# An antibody Fv against a ribosomal subunit interface protein

Our target is a ribosomal subunit interface protein from unclassified Acidobacteriota. The site is a largely helical surface, joined by the target's N-terminal stretch.

The target sequence: MTQIPTQVTFHGIRHSDVLEAEILERVAWLEQFYSRAIGCHVLVDVPHRHQRGARHVRVRVELTVPGGPPIVASHDPSLHASLKDSGEAAHHKESEVESVHRYAHVAIRETFDAARRRLQDFAREQRHATKTREAAL

The starting Fv: VH: QVQLVQSGAEVKKPGASVKVSCKASGYTLTDYEINWMRQAPGQGLEWMGWILRNDDLTTYADKFQGRVTFTLDTSISTAYMELSRLRSDDTAVYYCARGSGLNPHAFAYWGQGTLVTVSS VL: DVVMTQSPLSLPVTLGQPASISCRSSQSLSVQGRIDSLHWYLQKPGQSPQLLIYLASKRASGVPDRFSGSGSGTDFTLKISRVEAEDVGVYYCMQLLHPPGTFGQGTKLEIK

Predicted structure:
């Protein structure tokens, strides 16, 4: 197996093969930016919905890398407020399940984009450190 | 509703460049990768690459590296594909496509296609 | 590059009869042994491609249940349980798990 060993955990929502598939393809996408990652854990957390209206989907990506602390990125819930003006009212009302999956997709994309930025920074720092050691002789 | 509308057909001479536009509506352009494909007359589909962000998240198939440039203009929700140093075998219908909301690499939304004809 | 090989390339079918299209990839499309990143499209005459099946077996929105996909790893099959006139066109399998994205050669389905 040539891919990063990945564990996907769902909390507050039933396991979803569709969301897991997107997550696994996003992990494969991250490998294009750094090929030496050791493991990945992704948490999709849908907290209790006792508050009307708001659908909170939290996503956390943790990458285990050689020679450094884990790289962690998570979805920022305040981003939903900045997207409030999308105006993408459904042609007809969504089911709760469809709504959660739509919000989960957005949260997954944003979290993996954040993970990608941090991974690229780490990879540049690691290459720079290697280059500096070689040059010091 | 998600819709991708492409610019019209173009006729070009060898050595010229072409820039095909893909206007997105029904979603925020930068939320999803735009993939570009082409299809020569009577032939199959060929993936050219994708873009999510200008100058940062852009991938070109090796075959097109050095000749193709993808860009976005987010102010008008439009993606562009520019192919330079055109040859007659670049004659094709060019498509933009976007993944589904559930899987980014399964292209659920396609532009109508843009025929580019390269002839002397 | 992952080579996607379809069979047959030409598929004449009698209306109401089943049809089966094979796709084989030169590398495994399995991800962690949990999903298979293989997608099927139909291009009807004069139209853009449309997504039929994603992740080997899942029907896209609006696709009739007479279409089904199966397979894993390197061997995949698209089946139509009962061919209708609107099913005419060229069928493509596709992967983007291992860039560059690659399509099969296409299978042209025609009504006899």
């Amino acid at each position: 197996m040539t891919q990063i060993p990945t564990q996907v955990t769902f909390h507050g929502i039933r396991h979803s093969d569709v969301l897991e598939a997107e997550i696994l393809e996003r992990v494969a996408w991250l490998e294009q930016f750094y090929s030496r990652a050791i493991g990945c854990h992704v948490l999709v957390d849908v907290p209790h919905r006792h508050q009307r209206g708001a659908r909170h989907v939290r996503v956390r990506v943790e990458l285990t890398v050689p020679g450094g602390p884990p790289i962690v990125a998570s979805h920022d819930p305040s981003l939903h407020a900045s997207l409030k003006d999308s105006g993408e009212a459904a042609h007809h009302k969504e089911s709760e399940v469809e709504s959660v999956h739509r919000y989960a997709h957005v949260a997954i994309r944003e979290t993996f984009d954040a993970a990608r930025r941090r991974l690229q920074d780490f990879a540049r720092e690691q290459r720079h450190a290697t280059k500096t050691r070689e040059a010091a002789l | 509703q998600v819709q991708l509308v492409q610019s019209g057909a173009e006729v070009k001479k060898p050595g010229a460049s072409v820039k095909v536009s893909c206007k997105a509506s029904g979603y925020t352009l930068t939320d999803y990768e735009i993939n570009w494909m082409r299809q020569a007359p009577g032939q199959g589909l060929e993936w050219m690459g994708w873009i999510l962000r200008n100058d940062d998240l852009t991938t070109y198939a090796d075959k097109f590296q050095g000749r193709v440039t993808f860009t976005l203009d987010t102010s008008i929700s439009t993606a562009y594909m520019e192919l330079s140093r055109l040859r007659s075998d670049d004659t094709a219908v060019y498509y933009c496509a976007r993944g589904s909301g559930l899987n980014p690499h399964a292209f659920a939304y396609w532009g109508q296609g843009t025929l580019v004809t390269v002839s002397s | 590059d992952v080579v996607m090989t379809q069979s047959p390339l030409s598929l004449p079918v009698t209306l109401g009869q089943p049809a089966s299209i094979s796709c084989r990839s030169s590398q495994s499309l399995s991800v962690q042994g949990r999903i298979d990143s293989l997608h099927w499209y139909l291009q009807k005459p004069g139209q853009s491609p449309q997504l039929l099946i994603y992740l080997a077996s899942k029907r896209a929105s609006g696709v009739p249940d007479r279409f089904s996909g199966s397979g894993s790893g390197t061997d995949f099959t698209l089946k139509i349980s009962r061919v209708e006139a609107e099913d005419v066109g060229v069928y493509y399998c596709m992967q983007l798990l291992h860039p560059p994205g690659t399509f099969g050669q296409g299978t042209k389905l025609e009504i006899k």

Every structure and binding outcome here comes from prediction, with no measurement behind it. HC and LC mark the binder's heavy and light chains, and residues without a prefix belong to the target. Numbering is sequential along each chain. Each candidate is built on the incumbent, the best design so far.

## HC Y32K

We begin with HC Y32, which rests against H105 and R109. With lysine there, predicted binding is about the same, and the incumbent stays. The lysine keeps contact with R109 despite their like charges. The pose shifts, and contacts gained and lost elsewhere may balance.

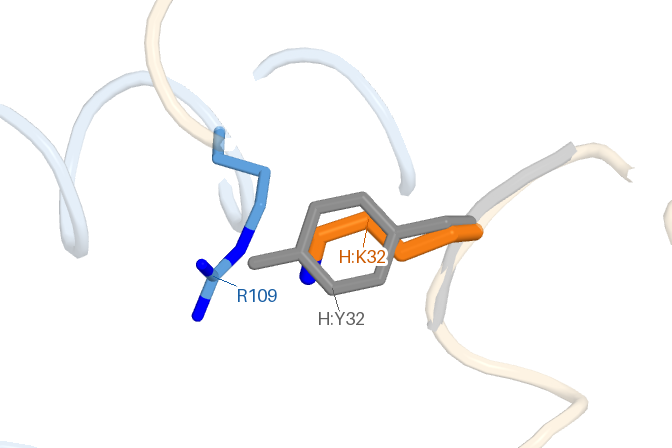
HC Y32K beside R109, with the old binder laid onto the new pose, the old side chain gray, the new one orange and target residues blue. In every panel, a dashed line is a polar contact in that particular model; only those that persist from model to model count as bonds in the text.

## HC P104L and LC R34K

HC P104 lies against E22 and R26, while LC R34 pairs with E20, touches L24 and hydrogen-bonds to the T6 backbone. Replacing both yields an expected tie, so neither replacement is kept. Leucine still meets R26, and lysine holds E20 and L24, which may be enough.

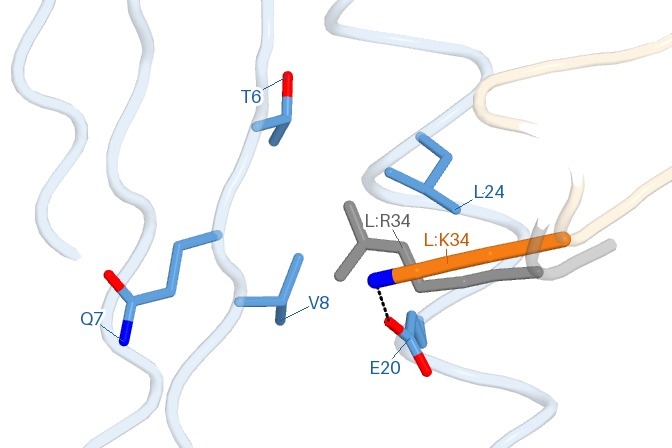
LC R34K with T6, E20 and L24.

## HC G101D

HC G101 only grazes E22 and H105. With aspartate, the candidate is expected to be a stronger binder and becomes the incumbent. The new residue makes a backbone hydrogen bond to the target's H105, so it may help by settling the CDR-H3 loop against the surface.

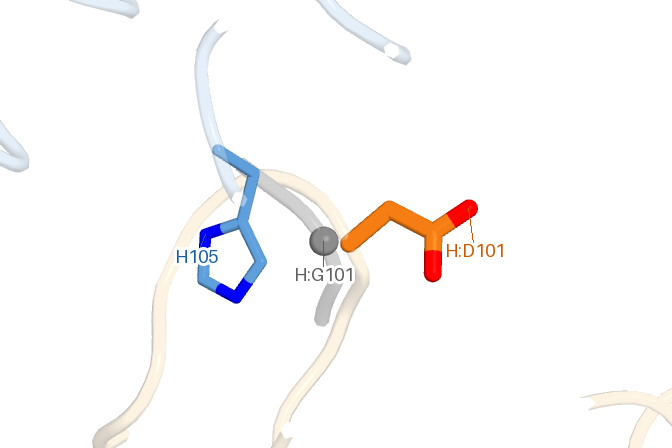
HC G101D beside the target's H105.

## HC E33F

HC E33 forms a salt bridge with R26. Phenylalanine is predicted to make a weaker binder, so glutamate stays. The ring reaches W29, which apparently does not repay the lost charge pair in this pose.

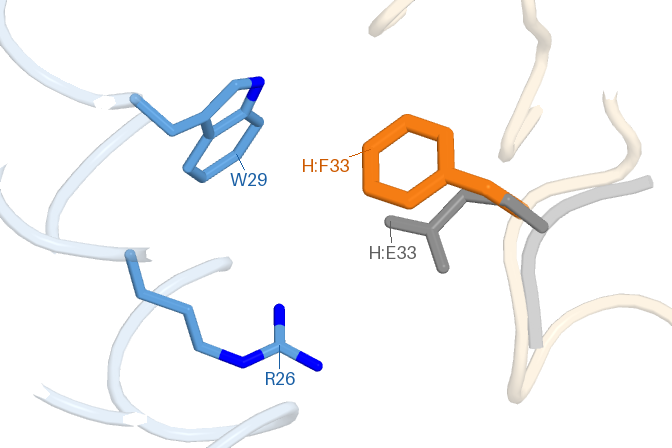
HC E33F with R26 and W29.

## HC Y32F and LC Q32N

HC Y32 touches H105, and LC Q32 hydrogen-bonds with Q3, I4 and T6. These replacements leave expected binding level, and we keep neither. The pose shifts, with phenylalanine still on H105 and asparagine turning to E20 and L24, perhaps an even trade.

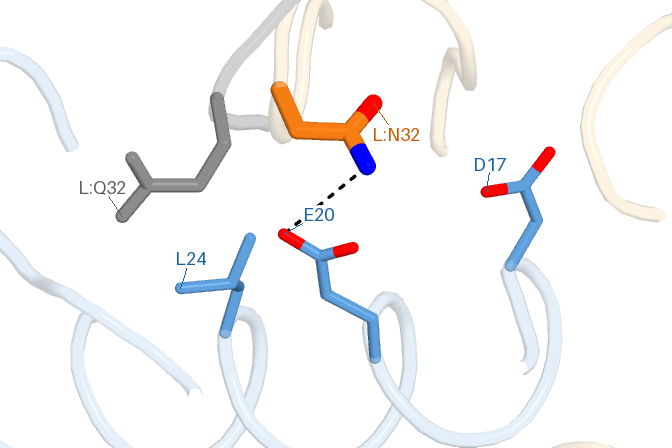
LC Q32N with D17, E20 and L24, the old binder laid onto the new pose.

## HC D56N

HC D56 pairs with R116 but also sits near the negative D113. The asparagine candidate is expected to bind about as well and is set aside. It hardly reaches R116, so losing an attraction and a repulsion together may cancel out.

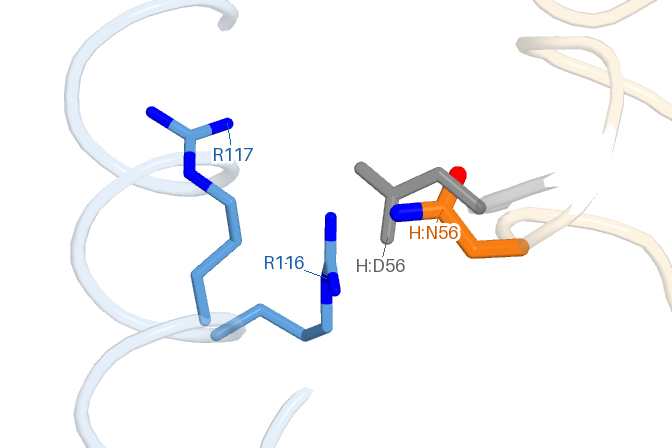
HC D56N near R116 and R117.

## HC D56S

Now the same aspartate, between R116 and D113, becomes serine. Predicted binding is again unchanged, as is the incumbent. Serine only brushes R116, which suggests that this position contributes little overall.

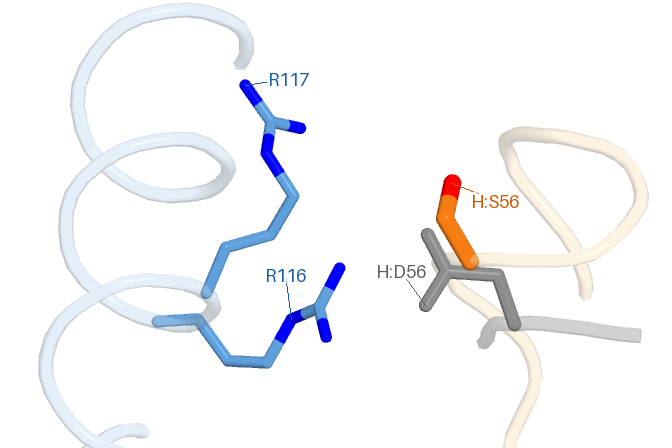
HC D56S near R116 and R117.

## HC N103S and HC H105L

HC N103 hydrogen-bonds to E25, which HC H105 scarcely contacts. This candidate is expected to be a far stronger binder, and both replacements carry forward. Serine keeps the E25 bond, and leucine lies against E25 and W29. As the pose shifts, HC Y32 bonds to R109, and HC E33 leaves R26 for W29. A compact polar residue and a hydrophobic neighbor plausibly fit this helix better, though we cannot divide the credit here.

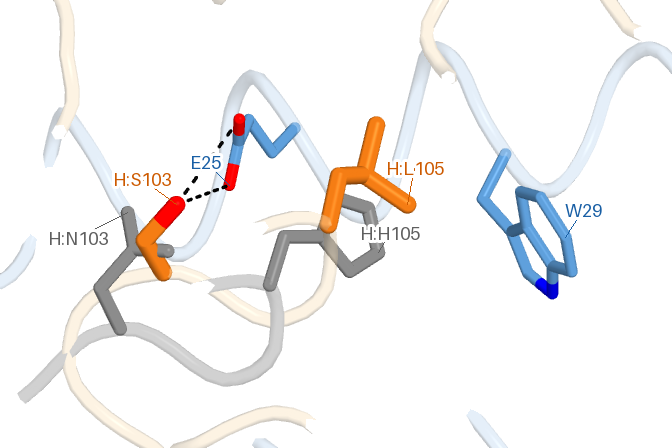
HC H105L and HC N103S with E25 and W29.

## LC Q32N

This replacement returns alone, with LC Q32 again bonded to Q3, I4 and T6. We now expect a stronger binder, and it becomes the incumbent. Asparagine preserves the backbone-mediated bonds and adds contact with P5. The shorter amide may nest more closely against this stretch. Its earlier tie came with another pose and a second replacement, so context seems to matter.

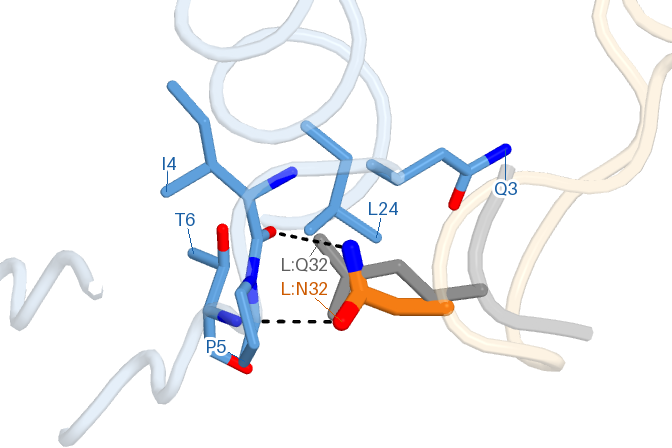
LC Q32N with Q3, I4, P5, T6 and L24.

## LC Q27L

LC Q27 rests on M1. With leucine, the candidate is expected to be a much weaker binder and is dropped. The M1 contact survives, while HC D31 loses its packing against R109 and HC D101 its packing against H105. The local contacts do not explain so large a loss.

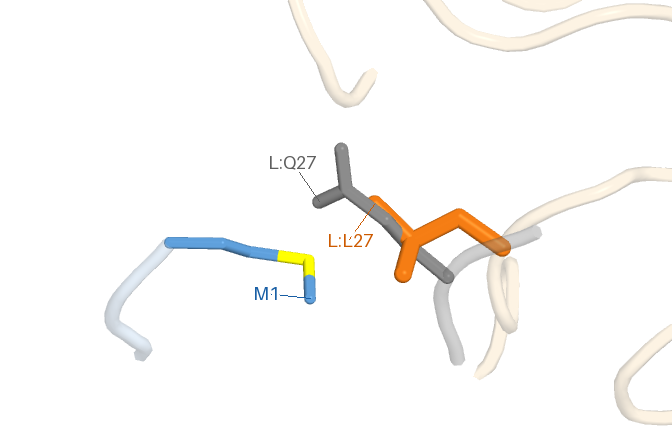
LC Q27L beside M1.

## HC D31E

HC D31 lies against R109 and forms a salt bridge with it. Lengthening it to glutamate gives a far weaker predicted binder, so aspartate remains. Glutamate has the same charge but hardly meets R109, suggesting that this pairing depends on side-chain length.

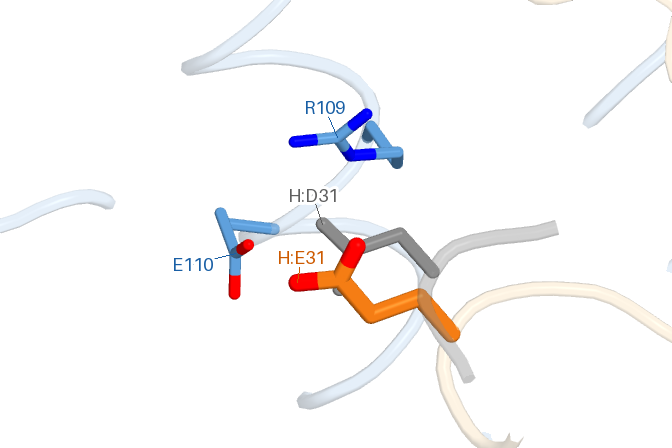
HC D31E with R109 and E110.

## HC E33K and LC N32T

HC E33 hydrogen-bonds to W29, and LC N32 holds the stretch from Q3 to T6. A far weaker binder is expected from these replacements, and the incumbent stands. No reliable pose emerges, so we cannot read new contacts. Lysine might be repelled by nearby target arginines, or threonine might miss the amide's bonds.

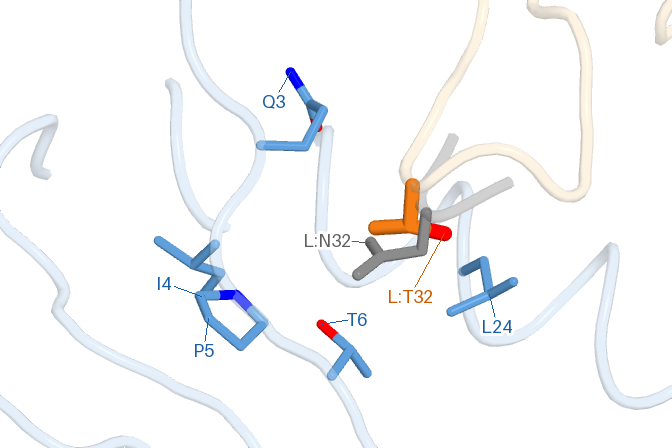
LC N32T with Q3, I4, P5 and T6.

## LC N32I and LC I35W

LC N32 bonds to the N-terminal backbone, while LC I35 sits against A21 and L24. This candidate is also expected to be a much weaker binder and is discarded. Its pose is too uncertain to interpret. Isoleucine's side chain cannot hydrogen-bond, and tryptophan may crowd the helix, so either could be responsible.

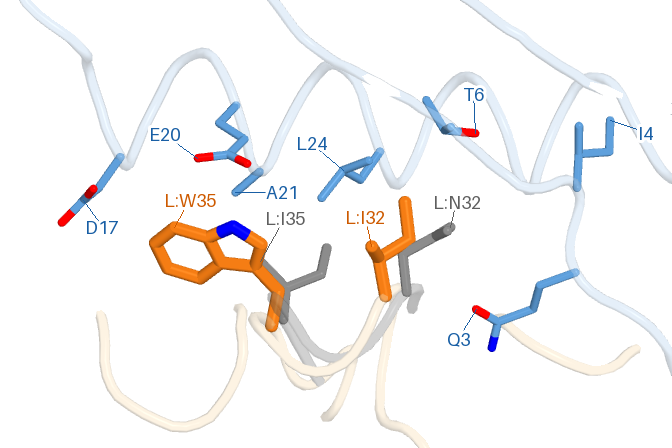
LC N32I and LC I35W with Q3, I4, T6, A21 and L24.

## HC E33V and HC A106S

HC E33 bonds to W29, whereas HC A106 has no lasting target contact. Predicted binding holds steady, and neither replacement is adopted. Valine lies against W29, and serine makes no consistent contact either. With the R26 salt bridge already gone from HC E33, nonpolar contact can apparently stand in for its hydrogen bond.

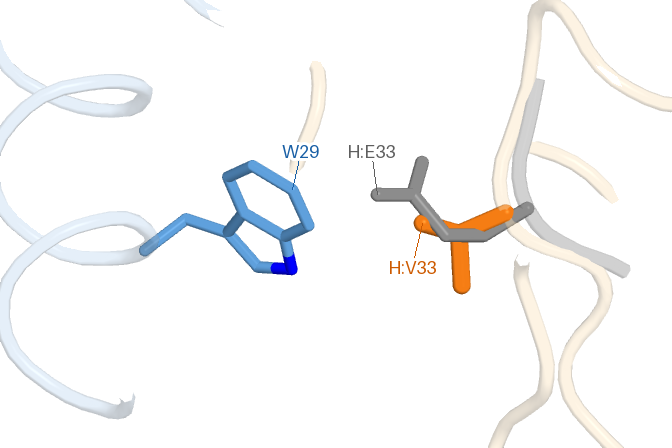
HC E33V beside W29.

## HC S103N and LC N32Q

HC S103 bonds to E25, and LC N32 engages Q3 through T6. Restoring both starting residues is expected to make a far weaker binder, so we keep the incumbent. The E25 bond persists, but glutamine loses P5 and T6. The pose shifts, costing HC D31 and HC Y32 their bonds to R109. The loss exceeds the earlier gain from LC Q32N, hinting that the small serine matters too.

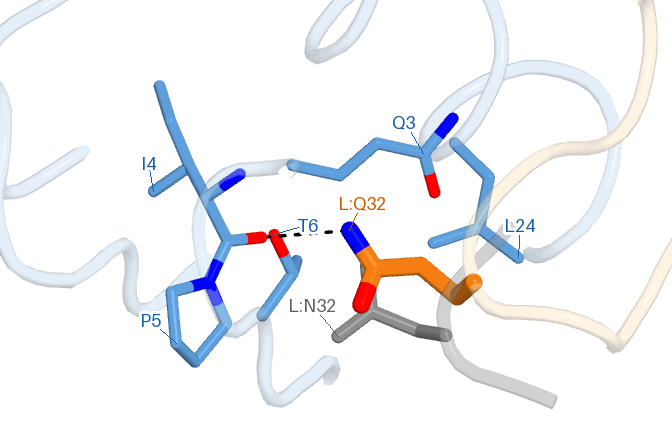
LC N32Q with Q3, I4, P5 and T6.

## LC Q27W and LC L55R

LC Q27 touches M1, and LC L55 touches E25. Together, the replacements give a much weaker predicted binder and are not kept. Tryptophan stays on M1, and arginine gains contact with A21 and a salt bridge to E25. However, the pose shifts, and R109 loses its salt bridge with HC D31 and its bond to HC Y32. That may outweigh the gains, though neither replacement can be singled out.

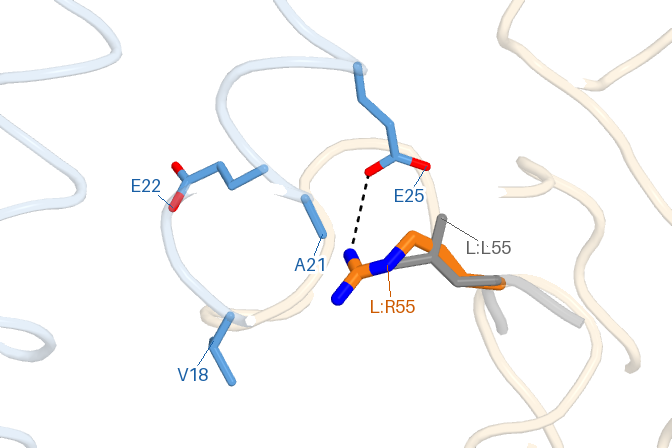
LC L55R with V18, A21, E22 and E25.

## The resulting design

The best design overall carries HC G101D, HC N103S, HC H105L and LC Q32N. It is expected to be a far stronger binder than the start, and its interface is modelled with confidence.

Its sequence: VH: QVQLVQSGAEVKKPGASVKVSCKASGYTLTDYEINWMRQAPGQGLEWMGWILRNDDLTTYADKFQGRVTFTLDTSISTAYMELSRLRSDDTAVYYCARGSDLSPLAFAYWGQGTLVTVSS VL: DVVMTQSPLSLPVTLGQPASISCRSSQSLSVNGRIDSLHWYLQKPGQSPQLLIYLASKRASGVPDRFSGSGSGTDFTLKISRVEAEDVGVYYCMQLLHPPGTFGQGTKLEIK

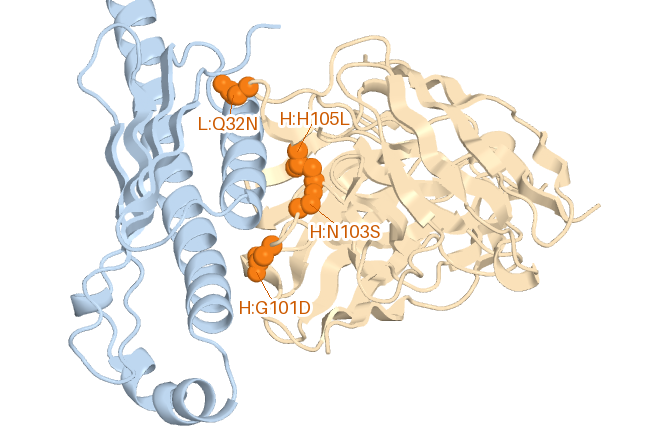
The whole final complex, with the target pale blue, the binder pale orange and side chains that differ from the start as orange spheres.

## What this target wants

The predictions favor short acidic side chains facing the target's R109 and R26. In the final model, HC D31 pairs with R109, HC D101 pairs with both, and HC Y32 adds a hydrogen bond to R109.

Around E25 and W29, they favor small, polar HC S103 together with hydrophobic HC L105. HC W50 and LC L96 also cover W29, while LC S37 and LC H39 bond to E25. Along the N-terminal backbone, the preferred side chain is the short amide of LC N32.

HC D56 tolerates small neutral residues, and HC E33 appears to accept valine once it no longer pairs with R26. The predictions argue against lengthening HC D31 or making LC Q27 hydrophobic, and every paired change that removes LC N32 fares poorly. They also suggest caution with any new contact that comes at the expense of the hold on R109.